# Minibinder design against a CENP-V/GFA domain-containing protein

The target is a CENP-V/GFA domain-containing protein from Teratosphaeriaceae.

Target sequence: MTDRTATCLCGKCHIKLDKITQTALCHCMTCRKRTGSAFAMIATIPNEAFHLERGTPQSESTHTGSGNIHFCADCRCTLWAEFNIMPTAKFVRAGLIDGEDMFDLAEMKPSFEVFTKRRPHWWCAVEGAAQMEEGFKLPKT

Starting binder sequence: GRKLTREEFEEVLRNFSKDNFNKAAFLVIEYESSPEIEEFEFDVSKNSFSKDPRARQIFQQMLAQYQQQQQQQ

The two are predicted to dock like this:
């Protein structure tokens, strides 16, 4: 499979991704606020497939302290997240992936949508993607 | 049904991720979207917040791995 790249808006940060095997949409309020969109589209990349080839992103803790968010210091594009619970993965913002026809590829179709309770009613669910209505909750018993 | 604290659930999920990258990454995204949950129940047949069969299967696989780890202690 051909390597993919992800580049920030200004071009200073450039990431090589050896392969992309899974993407997801997250509709939670944190993702909406961080992205400035009705959802975030996330490519889940194992560390061994992630290569920062150009640029020096800044990082900040998530507001809950659960991990770190990395972004371009110049154009402020959010690049990827890391979470303490799964340090072997980078959660890359899929919108940064280069290529005119990239999102028509099968590997770019989301396998999952999470927190779909927050998906607007005018927005159709991704066909075939697993649907998680909200986060984990204890059953009432 | 088994109930785990958030800390215990994180450890179970961390261990699951070692052999189940894609499934675990999906659960991490879901988990990170749900900061208000303090206890987790592993009995997927009673999991009221997920009616999706694929998500329920993943939880069941994680529960089976956790139960096997408990039997080895």

Nothing here rests on a binding measurement: every structure and effect is a prediction.

## The binder loop and the face toward target Phe136

Where E41V is made, the binder's predicted affinity drops. Glu41, in a binder loop, only grazes target Leu138 and Pro139. The valine variant has no reliable pose, and such faint contacts do not explain the loss.

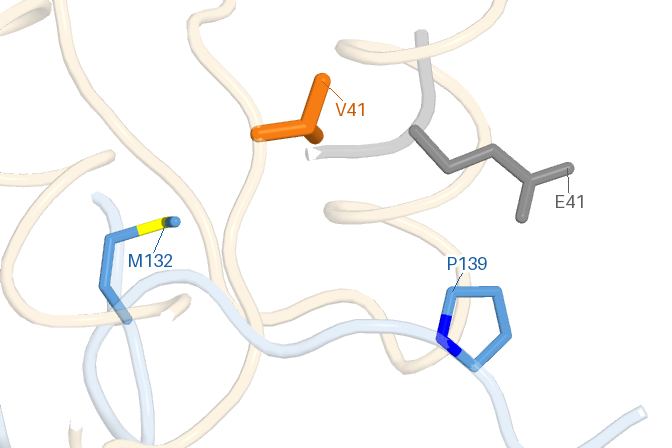
E41V laid onto the earlier pose near target Met132 and Pro139, with the old side chain gray, the new one orange and target residues blue. Dashes in these pictures mark polar contacts in a single prediction; the text counts only contacts that most of the models share.

With L27N in place, modelled binding is weaker than for the working design, still the starting sequence. Leu27 on binder helix 2 rests against target Phe136, while the asparagine variant cannot be placed with confidence. A polar amide is probably a poor partner for that ring.

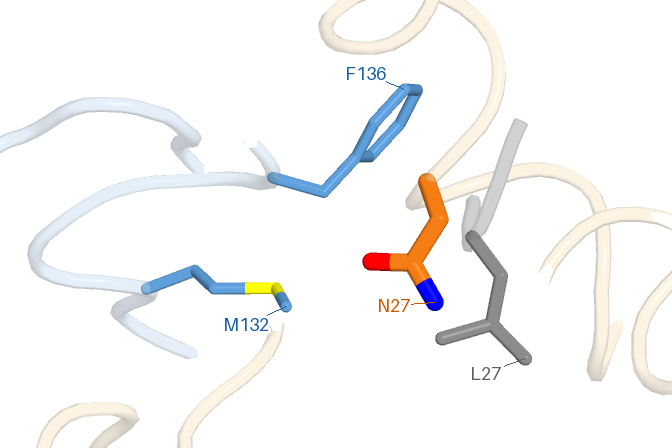
L27N with target Met132 and Phe136.

The model suggests that E39Y lowers affinity. Binder Glu39, in the loop, just brushes target Leu138, and tyrosine leaves the complex uncertain. The contacts offer no clear cause.

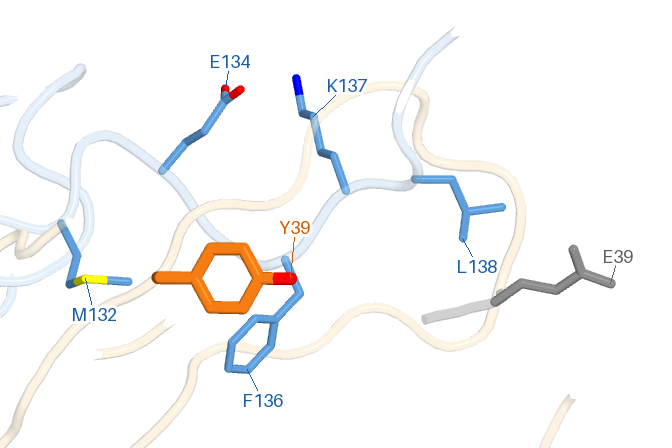
E39Y laid onto the earlier pose near target Met132, Glu134, Phe136 and Leu138.

Where F59G is made, predicted affinity is roughly preserved. Phe59 on binder helix 3 lies against target Met132 and Phe136, and glycine keeps neither contact. Elsewhere the binder gains contacts with target Thr21 and loses some with Cys26 and Phe136. The ring appears dispensable, but the working design is unchanged.

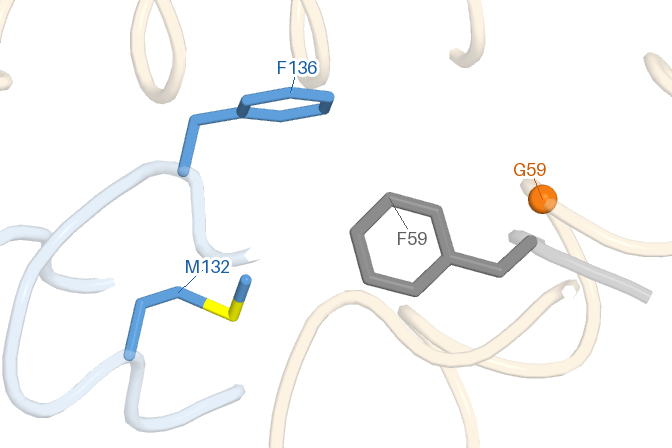
F59G with target Met132 and Phe136.

## Charged positions on helices 2 and 3

With E32H in place, computed binding is about the same as for the working design. Glu32 on binder helix 2 hydrogen-bonds to target Ser66 and leans on Phe83. Histidine does both, which suggests that the negative charge is not required. The mutation is not kept.

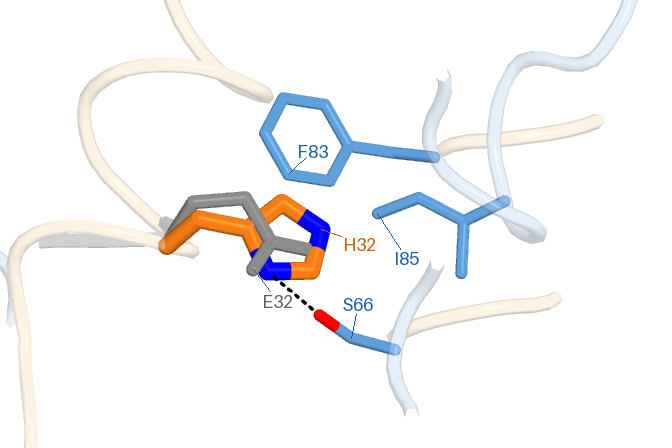
E32H with target Ser66, Phe83 and Ile85.

The model suggests that E30Y leaves affinity about where it was. Glu30 on binder helix 2 sits against target Val114, Met132, Gly135 and Phe136, a largely nonpolar patch. Tyrosine retains these contacts and hydrogen-bonds to the backbone of target Glu134. The extra bond brings no evident benefit, and glutamate stays.

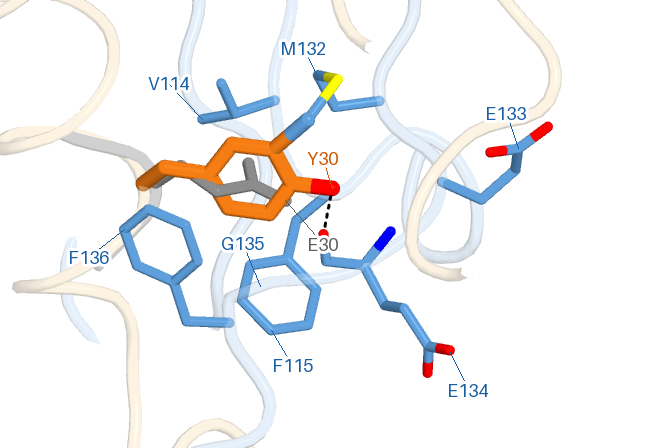
E30Y with target Val114, Met132, Glu134, Gly135 and Phe136.

Where R54A is made, expected affinity holds about steady. Arg54 on binder helix 3 touches target Ala130, whereas alanine has no lasting contact. Other contacts shift in both directions, so the arginine seems to contribute little here. The working design does not change.

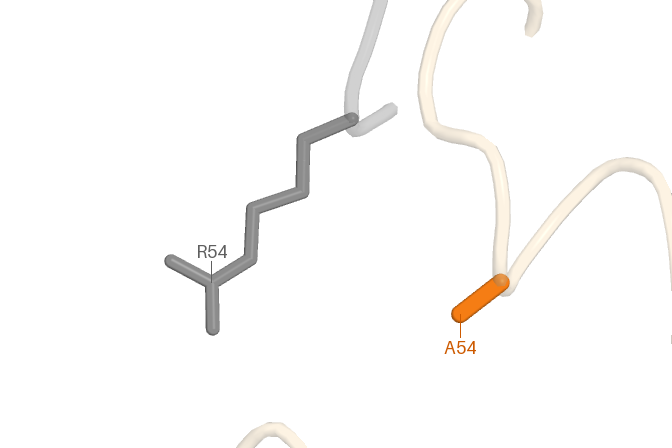
R54A with the old binder laid onto the new pose and no target residue close enough to draw.

## The side toward target Ile85, and the binder loop

With L13S in place, predicted binding is weaker than for the working design. Leu13 on binder helix 1 meets target Ile85, and the serine variant has no dependable pose. A small hydroxyl side chain likely cannot replace this hydrophobic contact, and may also support the binder's fold less well.

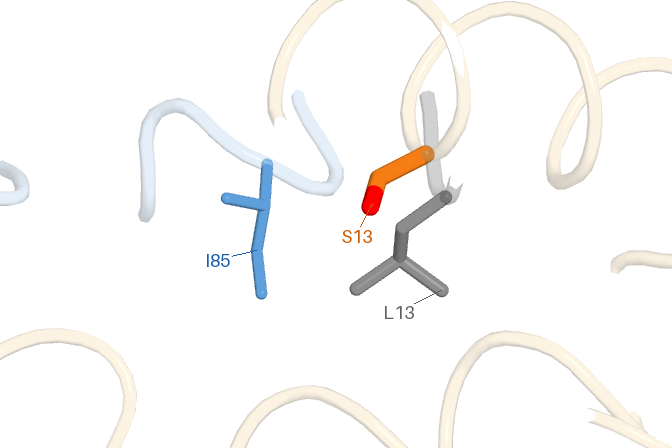
L13S with target Ile85.

The model suggests that E32R leaves affinity lower than before. Glutamate and histidine at this binder position both engage target Ser66 and Phe83, but arginine yields no convincing complex. Since removing the negative charge is tolerated, arginine's length or full positive charge may be the problem.

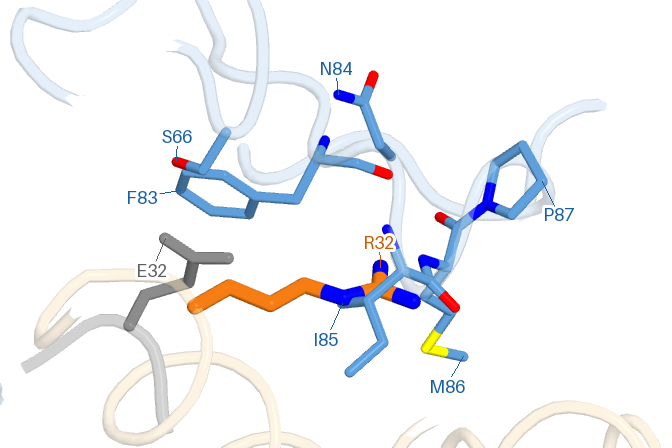
E32R laid onto the earlier pose near target Ser66, Phe83, Ile85 and Met86.

Where E39M is made, computed affinity falls. As with tyrosine, the pose becomes uncertain, although binder Glu39 hardly reaches target Leu138. Both replacements are uncharged and more hydrophobic, so the loop may prefer a charged residue for reasons the contacts do not show.

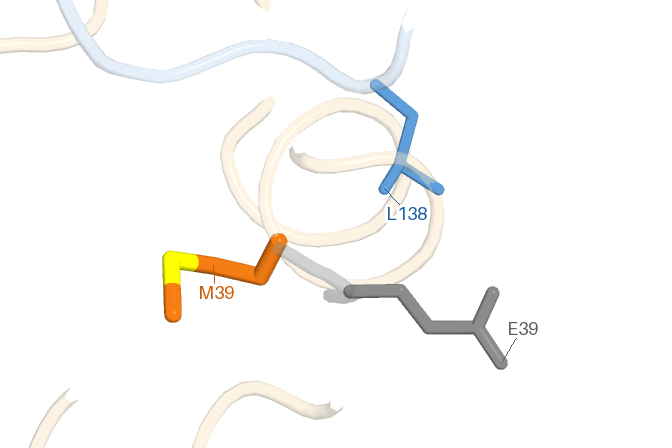
E39M laid onto the earlier pose near target Leu138.

## The nonpolar positions and neighbors of helix 2

With F26M in place, modelled binding is much like that of the working design. Binder Phe26 covers target Phe112, Val114 and Met132. Methionine gives up Val114 but keeps the other two, and binder Ile29 now reaches target Phe112. An aromatic ring seems unnecessary, though this mutation is not carried forward.

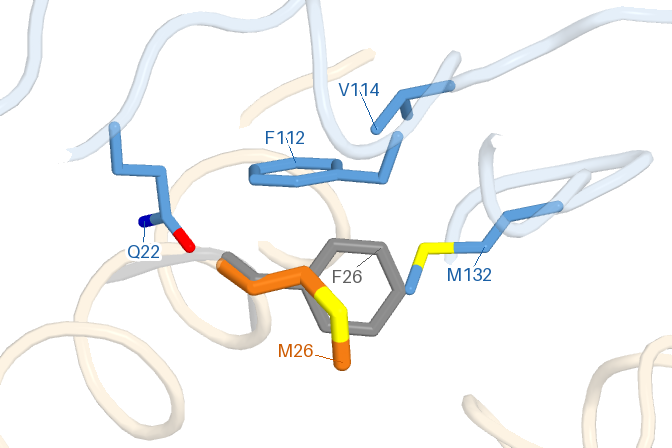
F26M with target Phe112, Val114 and Met132.

The model suggests that A25G makes little difference to affinity. Binder Ala25 nestles against target Thr44, Met86 and Phe91, which glycine only skims. Binder Asn22 loses its hydrogen bond to target Thr21, while binder Lys51 and Arg54 gain bonds to target Glu133 and Ala129. These changes may offset each other, and alanine stays.

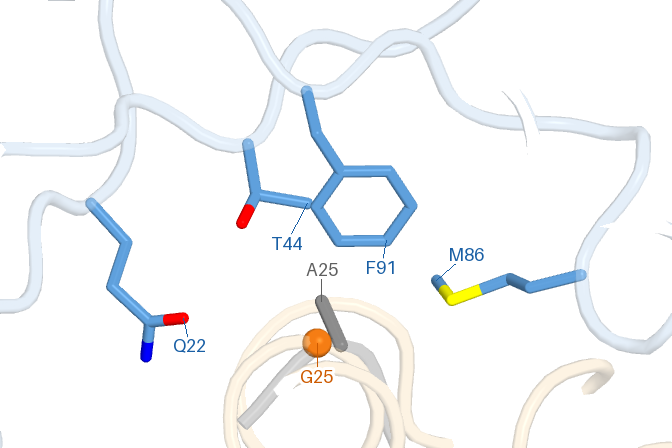
A25G with target Gln22, Thr44, Met86 and Phe91.

Where V28E is made, predicted affinity declines. Binder Val28 fits among target Phe83, Ile85, Met86 and Phe91, and the glutamate variant has no trustworthy pose. Burying a carboxylate in this hydrophobic pocket is probably costly.

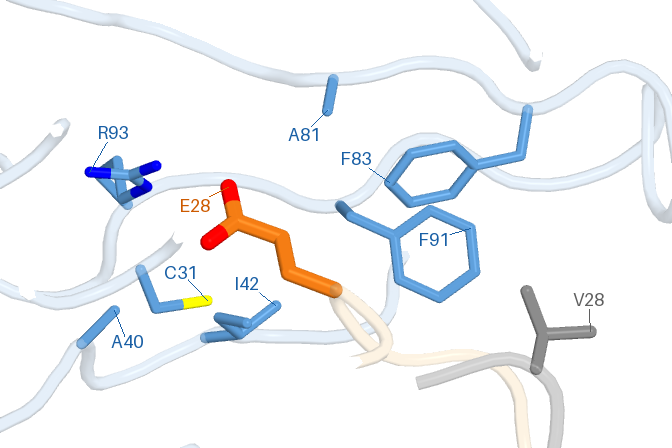
V28E laid onto the earlier pose near target Ile42, Phe83, Phe91 and Arg93.

With E30L in place, predicted binding is far stronger than for the working design. Leucine keeps the glutamate's contacts with target Met132, Gly135 and Phe136 and loses Val114, while binder Ser34 settles against Phe136. A nonpolar side chain plausibly suits this patch better than a charge. Tyrosine brings no such gain, so compact shape or the lack of a polar tip may also matter. This variant becomes the working design.

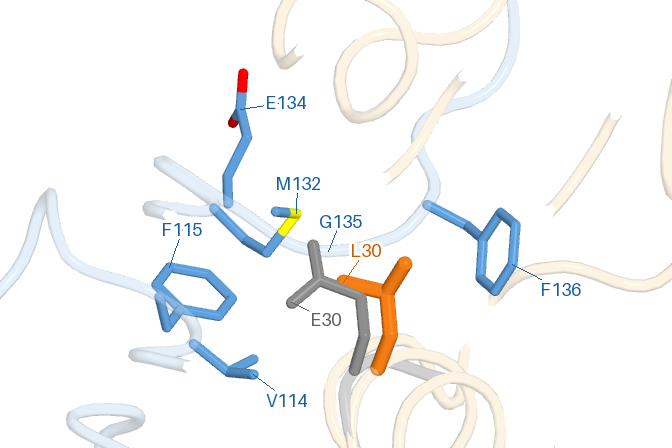
E30L with target Val114, Met132, Gly135 and Phe136.

The model suggests that V28T, added to E30L, leaves affinity far lower than before. Threonine has nearly valine's shape but trades a methyl for a hydroxyl, and the binder no longer docks convincingly. Together with V28E, this implies that the pocket of target Phe83, Ile85, Met86 and Phe91 rejects polar groups even when their size fits.

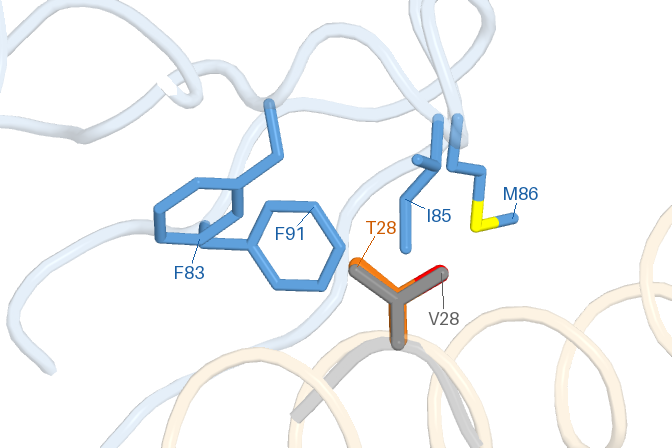
V28T with target Phe83, Ile85, Met86 and Phe91.

Where F26V is made on the E30L design, predicted affinity climbs sharply. Valine touches target Phe112 and Met132 but not Val114. Binder Phe9 and Asn47 gain contacts with target Leu138 and Phe136, and binder Phe49 forms a backbone hydrogen bond with target Glu133. The smaller side chain may let the binder settle against the target's C-terminal stretch. Methionine touches the same residues without a gain, but it is longer and is tested alongside binder Glu30, so either size or context could explain the difference. F26V is kept.

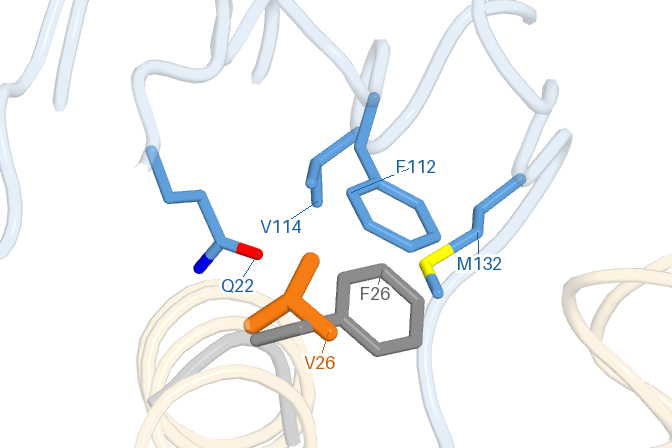
F26V with target Phe112, Val114 and Met132.

## The whole interface

The best design is F26V+E30L, with a confidently modelled interface and predicted binding far stronger than at the start.

Final binder sequence: GRKLTREEFEEVLRNFSKDNFNKAAVLVILYESSPEIEEFEFDVSKNSFSKDPRARQIFQQMLAQYQQQQQQQ

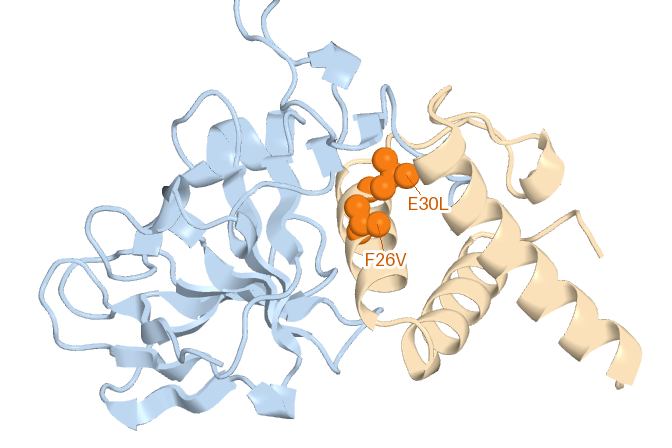
The whole final complex, with the target pale blue, the binder pale orange and the side chains that differ from the start as orange spheres.

The predictions favor a hydrophobic helix 2 as the core of the binder's interface. Position 28 calls for a nonpolar side chain such as valine among target Phe83, Ile85, Met86 and Phe91. Leucine is preferred at position 30, against target Met132 and Phe136, and alongside it valine outdoes phenylalanine at position 26, against target Phe112 and Met132. Binder Leu13 and Leu27 are worth keeping, although Leu27 no longer contacts the target in the final model. At position 32, glutamate or histidine can hydrogen-bond to target Ser66.

The final model also has the binder loop forming backbone hydrogen bonds with target Glu133, Glu134, Leu138 and Lys140. The side chains of binder Ala25, Arg54 and Phe59 appear to matter less, at least in the starting design. The predictions disfavor polar replacements at binder positions 13, 27 and 28, arginine at 32, and hydrophobic replacements for the loop glutamates at 39 and 41.